# Interface substitutions in a minibinder against cysteine dioxygenase

Target, cysteine dioxygenase from a Flavobacteriales bacterium: MIVKNINTPKELIEQLKRVESPFGYFEVLQRMDITRGAFESYFTWNEEKYTRNCLARTDEFELMVMCWEEGQETRIHDYGEAMAWVNPICGSLREERYLLSDNGTGLVKVSSLGVGTAEFSFLHTTGIHKYINEYESRSVSLHLYVKPVKSRKIYDCSDGFCKTWSEECMDDSVCVV

Starting minibinder, 63 residues: MKRPMNAAEKAYADRLLAMDDDARAQIKDHFERGSNDNVEIERLMRLAIRLYKKLLAFADRHE

In silico complex, binder last:
Amino acid sequence: MIVKNINTPKELIEQLKRVESPFGYFEVLQRMDITRGAFESYFTWNEEKYTRNCLARTDEFELMVMCWEEGQETRIHDYGEAMAWVNPICGSLREERYLLSDNGTGLVKVSSLGVGTAEFSFLHTTGIHKYINEYESRSVSLHLYVKPVKSRKIYDCSDGFCKTWSEECMDDSVCVV
Amino acid sequence: MKRPMNAAEKAYADRLLAMDDDARAQIKDHFERGSNDNVEIERLMRLAIRLYKKLLAFADRHE
């Protein structure tokens, strides 16, 4: 068997564009061996919230880098029917996963785990979660969505009552790669 | 090393390949069924990634 790593973001994007099945995305990601340095030109930082930096978008997938100052977090959300794959490039993220309560009025946290650079998070449709940069410093994560996420549901369950609404995702209409 | 694999080395490589093929087949089955068992899919993906890295390291030593 001839086995070849994918060593650059451009190679990753080219291989992702050739995928013809949902399983094929895993086959590409399995071969990824890309250093932090190869991604650094895509990093942007914002003191008020994490950033989203599109590397590639087609009708079939969206690949982006998200950059997190210490303590930055998402709201609790889901991706609808999109498959989501998240792999930290540096630092780490805490991922909290949730289920709707039996009566649908609240959320039950079902896991809270650290995801480091040797690890990933995978959600195959309809996963409710949030990310928090609890690392001592900046973190950066690589995100693959299949298909691109056009909108996502936000959950705000303060005061014991869940408010939910859909938000269109802020698209970077120009991807940097 | 630029030498051919001996019988023990080939047996080891064949075992890694079989384990990787099995893990990948199970992942593919989950995707084809539309499974939402994310914990099991993640476990299988971690296994397949680990096996792939071992195969790469093995290939580098014997090619």
């Amino acid at each position: 068997m001839i086995v070849k790593n994918i060593n650059t973001p451009k190679e990753l994007i080219e291989q992702l564009k050739r995928v013809e099945s949902p399983f094929g995305y895993f086959e590409v990601l399995q071969r990824m061996d890309i250093t932090r340095g190869a991604f650094e030109s895509y990093f942007t930082w914002n003191e008020e919230k994490y950033t989203r930096n599109c590397l590639a978008r087609t009708d079939e997938f969206e690949l982006m880098v998200m950059c997190w100052e210490e303590g930055q977090e998402t709201r609790i959300h889901d991706y609808g029917e999109a498959m989501a794959w998240v792999n930290p490039i540096c630092g780490s993220l805490r991922e909290e996963r949730y289920l709707l309560s039996d009566n649908g009025t609240g959320l039950v946290k079902v896991s809270s785990l650290g995801v480091g650079t040797a690890e990933f998070s995978f959600l195959h449709t309809t996963g409710i979660h949030k990310y928090i940069n609890e690392y001592e410093s900046r973190s950066v994560s690589l995100h693959l969505y299949v298909k691109p996420v056009k909108s996502r549901k936000i959950y705000d369950c303060s005061d014991g009552f869940c408010k939910t609404w859909s938000e269109e995702c802020m698209d970077d209409s120009v991807c940097v790669v | 090393m630029k030498r051919p694999m001996n019988a023990a080395e080939k047996a080891y490589a064949d075992r890694l390949l079989a384990m990787d093929d099995d893990a990948r087949a199970q992942i593919k089955d989950h995707f084809e069924r539309g499974s939402n068992d994310n914990v099991e899919i993640e476990r299988l993906m971690r296994l397949a990634i680990r096996l792939y890295k071992k195969l790469l390291a093995f290939a580098d030593r014997h090619e």

The site on the target spans a helical face (F23, F26, E27, Q30, R31), neighboring strands (W85, R97, S121 to H124), the loop residue F120 and the N-terminal segment. The binder covers it with two helices and their connecting loop. All structures and binding effects are computed rather than measured. Each candidate is built on the current lead, initially the starting design, and residues belong to the binder unless labeled as the target's.

## The strand edge

The first candidate is E42L/L56A. In helix 2, E42 forms a salt bridge with target R97 and a hydrogen bond to the target F122 backbone, while L56 rests on target V3 and N5. This binder should bind about as avidly as the starting design, which is retained. L42 touches only target S121 and A56 makes little contact, so the original interactions appear dispensable here.

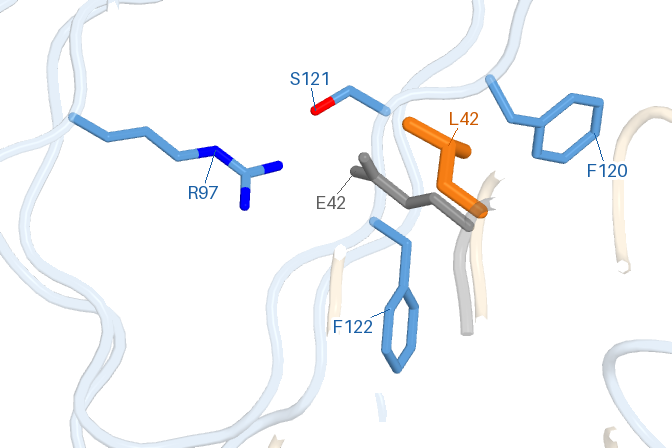
E42L beside target R97, S121 and F122, with the old side chain gray, the new one orange and target residues blue. Each close-up shows one of several predicted models, with close polar atoms joined by dashes; the discussion ignores those that don't recur across predictions.

In L17Q/N38D, the original L17 contacts target M1, and N38 lies against target L123 while hydrogen bonding to the target H124 backbone. The variant is predicted to bind better and becomes the current lead. D38 keeps those contacts, packs against target F122 and H124, and adds a hydrogen bond to the histidine itself, whereas Q17 only grazes target M1. The carboxylate–histidine pairing is the likelier cause, although neither substitution is tested alone.

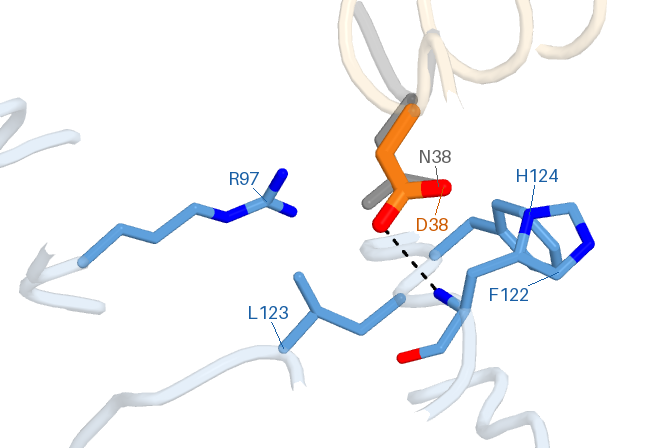
N38D beside target F122, L123 and H124.

E42A/L56M removes the glutamate, which pairs with target R97 but now also lies near target E95, and replaces a leucine that skims target I2, V3 and N5. Introducing the pair leaves predicted affinity about the same, and it is not adopted. A42 has no stable contact, while M56 reaches target I2 and N5. Relief of repulsion from target E95 may offset the lost salt bridge.

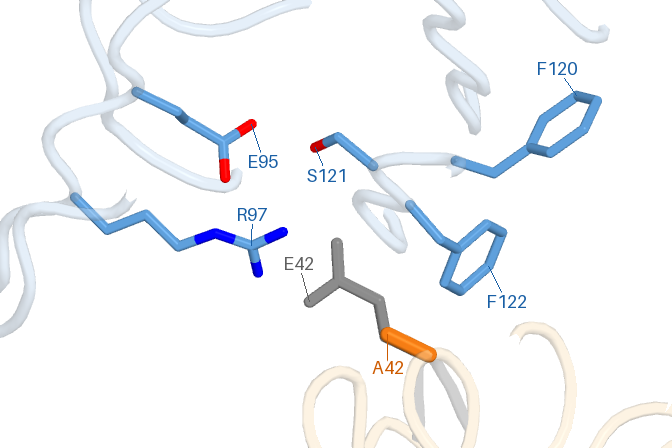
E42A beside target E95, R97 and S121.

S35T/E42F alters the same glutamate and a loop serine whose backbone hydrogen bonds to target H124. This binder should bind far less avidly than the current lead. T35 makes no lasting contact, F42 lies on target L113 and S121, and D38 loses its packing against target F122 and L123. Either substitution could disturb the fit along the strand.

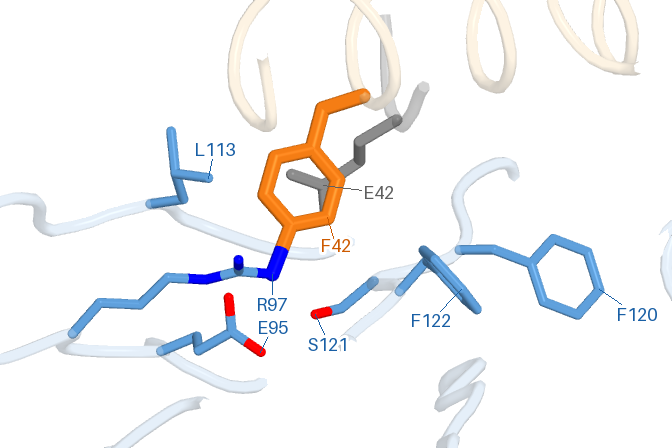
E42F beside target R97, L113 and S121.

## The central patch and its borders

I49Y/L55F replaces an isoleucine seated on target F26, Q30 and F120 and a leucine in marginal contact with target I2. The variant is predicted to bind about equally well, leaving the lead unchanged. Y49 exchanges target F26 for target A118, and F55 finds no steady partner. Position 49 seems to have room for a ring without profiting from it.

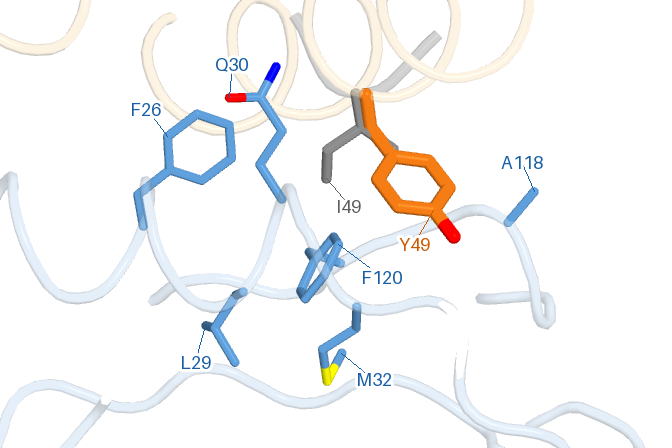
I49Y among target F26, Q30, A118 and F120.

A48Q/A59W enlarges two alanines: A48 sits against target F26, with a backbone hydrogen bond to target Q30, and A59 touches target I2. Introducing both sharply lowers predicted affinity. No reliable binding pose emerges, so new contacts cannot be assigned, but crowding at either position is plausible.

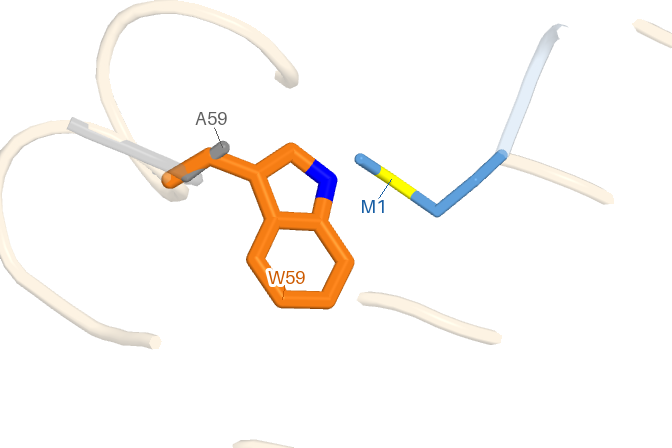
A59W near target M1, with the previous binder superimposed on the new pose.

M45F/I49K changes a methionine contacting target F26, W85 and F122, along with the isoleucine on target F26, Q30 and F120. This binder should bind less avidly than the current lead. F45 spreads over target F26, L29, Q30, W85 and F120, and K49 hydrogen bonds to the target backbone at L29 and M32. These contacts may not repay the cost of fitting a rigid ring and giving up the isoleucine's packing.

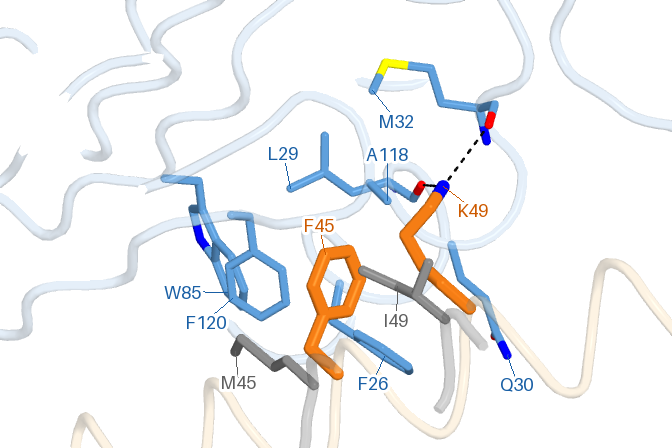
M45F/I49K among target F26, L29, M32, W85 and F120.

In I41F/A59Y, the original residues touch target F122 and I2, respectively. The variant is predicted to bind worse. Both rings keep the same partners without gaining others, and D38 loses contact with target L123, suggesting that the added bulk strains the fit.

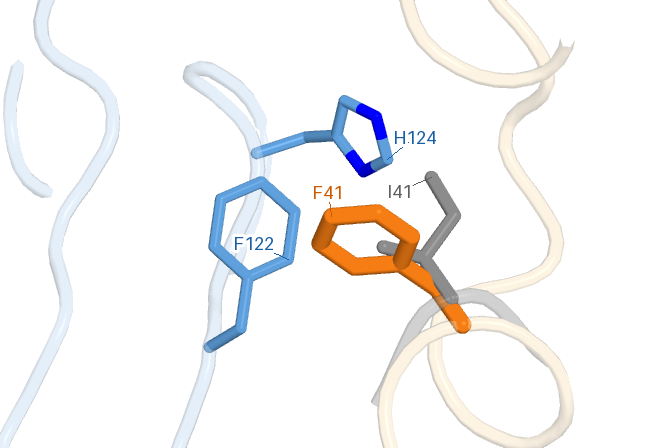
I41F beside target F122 and H124.

## The helical face

R24A/R46G removes one arginine that forms a salt bridge with target E27 and another that only brushes target E119 and F120. Introducing the pair greatly lowers predicted affinity, and the binder can no longer be placed with confidence. Loss of the salt bridge and destabilization of helix 2 by glycine could both contribute.

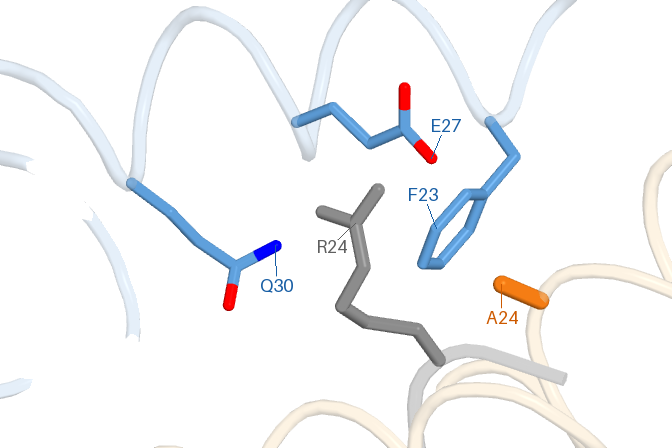
R24A beside target F23, E27 and Q30.

A48H/Y52T replaces the alanine on target F26 and a tyrosine that lies along target Q30 and R31 and hydrogen bonds to the target V3 backbone. This binder should bind far less avidly than the current lead. The pose shifts, with H48 against target F23 and F26, T52 touching only target I2, and I27 leaving target F26. Histidine may be too large for its position, and threonine too short.

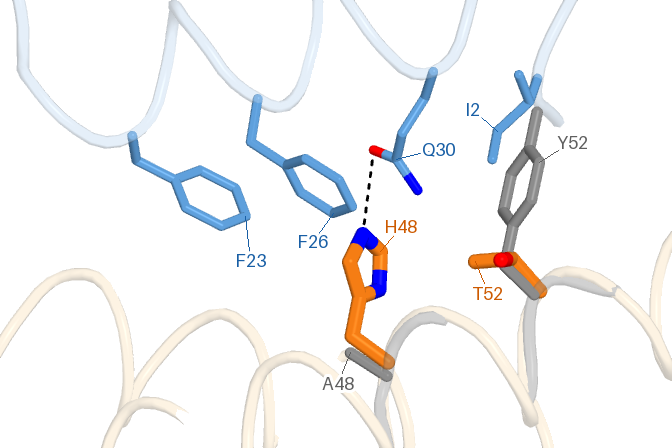
A48H/Y52T near target I2, F23, F26 and Q30, with the previous binder superimposed on the new pose.

I27V/Y52G trims an isoleucine on target F23 and F26 and removes the same tyrosine side chain. The variant is predicted to bind much worse. V27 keeps both partners, but G52 scarcely reaches the target, and D20 and D38 also lose contacts. The glycine, which offers no side chain and favors helices poorly, is the more probable cause.

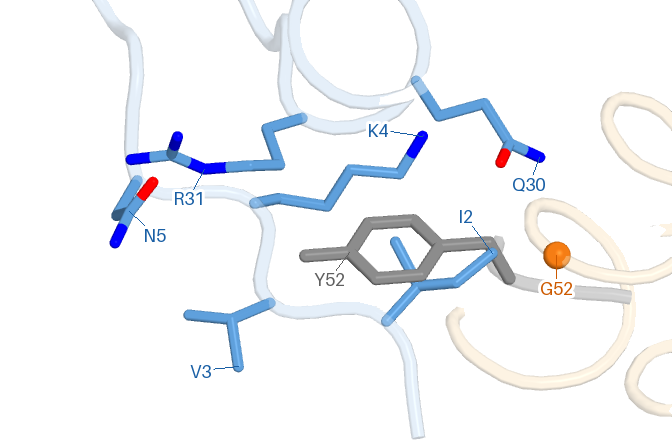
Y52G beside target I2, V3, Q30 and R31.

## The strand edge and adjoining loop

E42S/I49Q shortens the glutamate paired with target R97 and puts an amide in place of the isoleucine on target F26, Q30 and F120. Introducing these substitutions lowers predicted affinity. S42 hydrogen bonds to target R97 and the target F122 backbone, while Q49 bonds to the target backbone at A118 and F120 but leaves target F26 and Q30. As with lysine, polar bonds at position 49 seem a poor exchange for nonpolar packing.

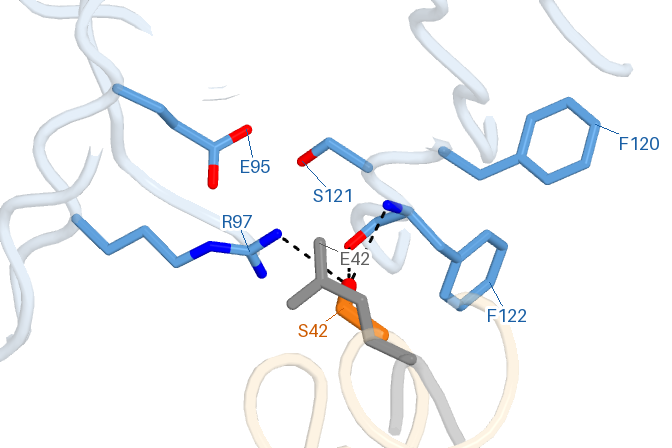
E42S beside target E95, R97 and F122.

E42F/L56M again replaces that glutamate and the leucine skimming the target's N-terminal segment. This binder should bind less avidly than the current lead. M56 contacts target I2 and N5, F42 contacts target L113, F120 and S121, and D38 loses packing and its bond to the target H124 backbone. Because E42A/L56M is neutral, the phenylalanine is implicated, probably by displacing D38 from the strand.

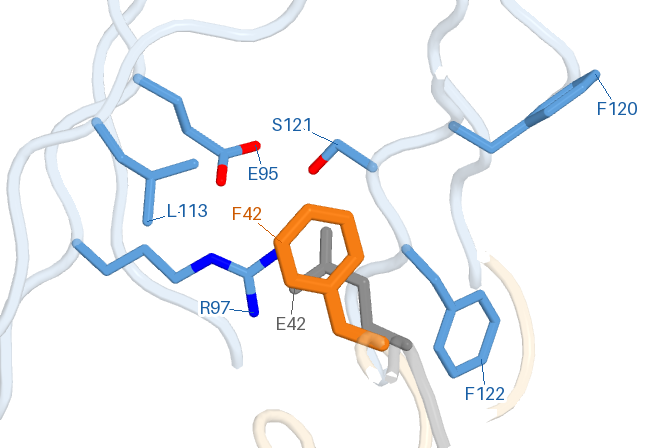
E42F beside target L113, F120, S121 and F122.

## The N-terminal segment and central patch

In D20Y/Y52R, the original aspartate hydrogen bonds to target Q30, and the tyrosine spans target V3, Q30 and R31. The variant is predicted to bind far better and becomes the current lead. Y20 keeps the bond to target Q30 and adds packing against target I2. R52 lies along target I2, Q30 and R31, hydrogen bonding to target N5 and the target backbone at V3 and Q30. Arginine's reach and multiple donors suit exposed carbonyls and apparently outweigh the nearby positive charge of target R31, although the credit cannot be divided between the substitutions.

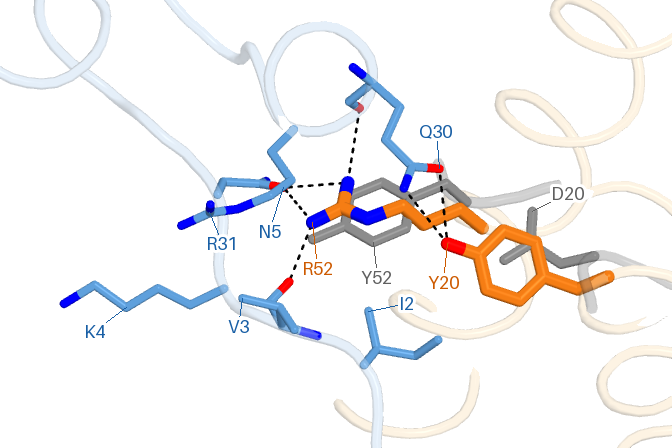
D20Y/Y52R among target I2, V3, N5, Q30 and R31.

I49M/L55V exchanges the isoleucine on target F26, Q30 and F120 and a leucine now resting on target I2. Introducing the pair roughly preserves predicted affinity, and the lead stands. Both positions retain their partners, and M49 also reaches target W85, consistent with tolerance for different hydrophobic shapes.

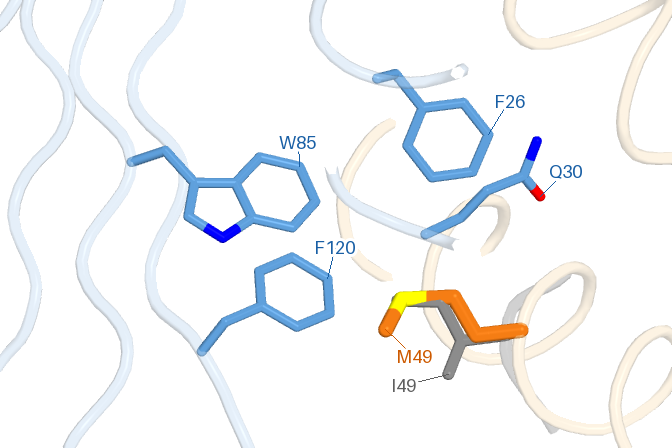
I49M among target F26, Q30, W85 and F120.

Y20E/I49K replaces the tyrosine contacting target I2 and Q30, together with the same isoleucine. This binder should bind less avidly than the current lead. E20 still bonds to target Q30 but loses target I2, K49 makes only glancing contact, and R52 gives up part of its network. Lost nonpolar packing at either substituted position could explain the decline.

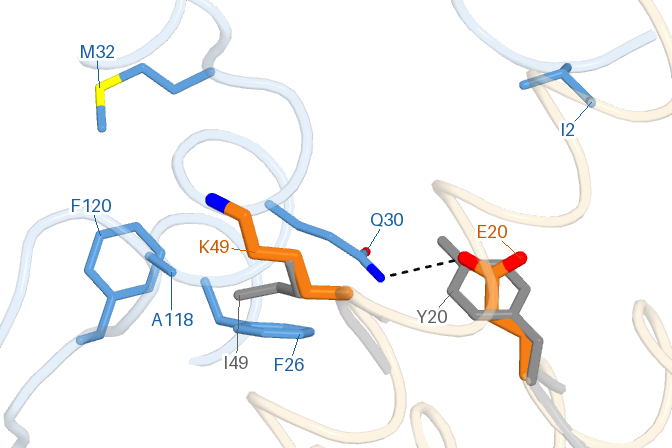
Y20E/I49K near target I2, F26, Q30 and F120.

In R24K/M45Q, the original arginine touches target F23 and pairs with target E27, while the methionine contacts target F26, W85 and F120. The variant is predicted to bind better and becomes the current lead. K24 preserves both interactions, and Q45 stays against target F26 while hydrogen bonding to target W85. Nearby, R46 gains a salt bridge with target E119 and a bond to the target F120 backbone. An amide partner for the indole NH may explain the gain, though glutamine is not tested alone.

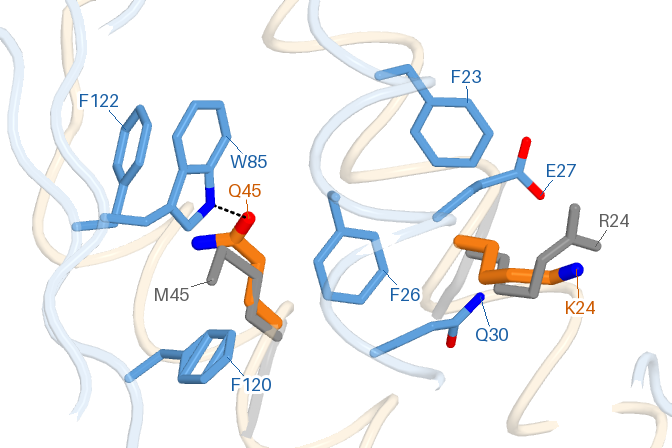
R24K/M45Q among target F23, F26, E27 and W85.

## The complete interface

The best design carries L17Q/D20Y/R24K/N38D/M45Q/Y52R and is predicted to bind far better than the starting design, with a confidently modeled interface.

Final sequence: MKRPMNAAEKAYADRLQAMYDDAKAQIKDHFERGSNDDVEIERLQRLAIRLRKKLLAFADRHE

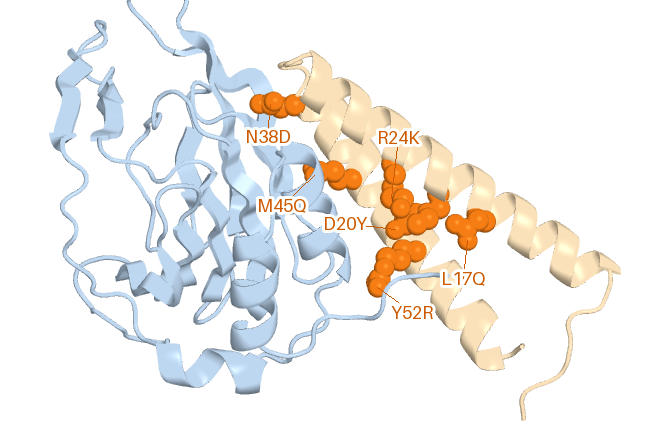
The final complex, with the target pale blue, the binder pale orange and side chains that differ from the start as orange spheres.

The predictions favor a hydrophobic center, with I27, F31, I41, A48 and I49 covering target F23, F26, F120 and F122. Position 49 tolerates methionine or tyrosine, and position 45 accommodates an amide that bonds to target W85. Around this center, they favor aspartate at 38 for target H124, a positive charge at 24 for target E27, tyrosine at 20 for target I2 and Q30, and arginine at 52 for the target backbone at V3 and Q30.

The predictions disfavor phenylalanine at 42. With less certainty, because the substitutions come in pairs, they also argue against enlarging A48, shortening residue 52, placing lysine or glutamine at 49, adding aromatic rings at 41, 45 or 59, and putting glycine in helix 2.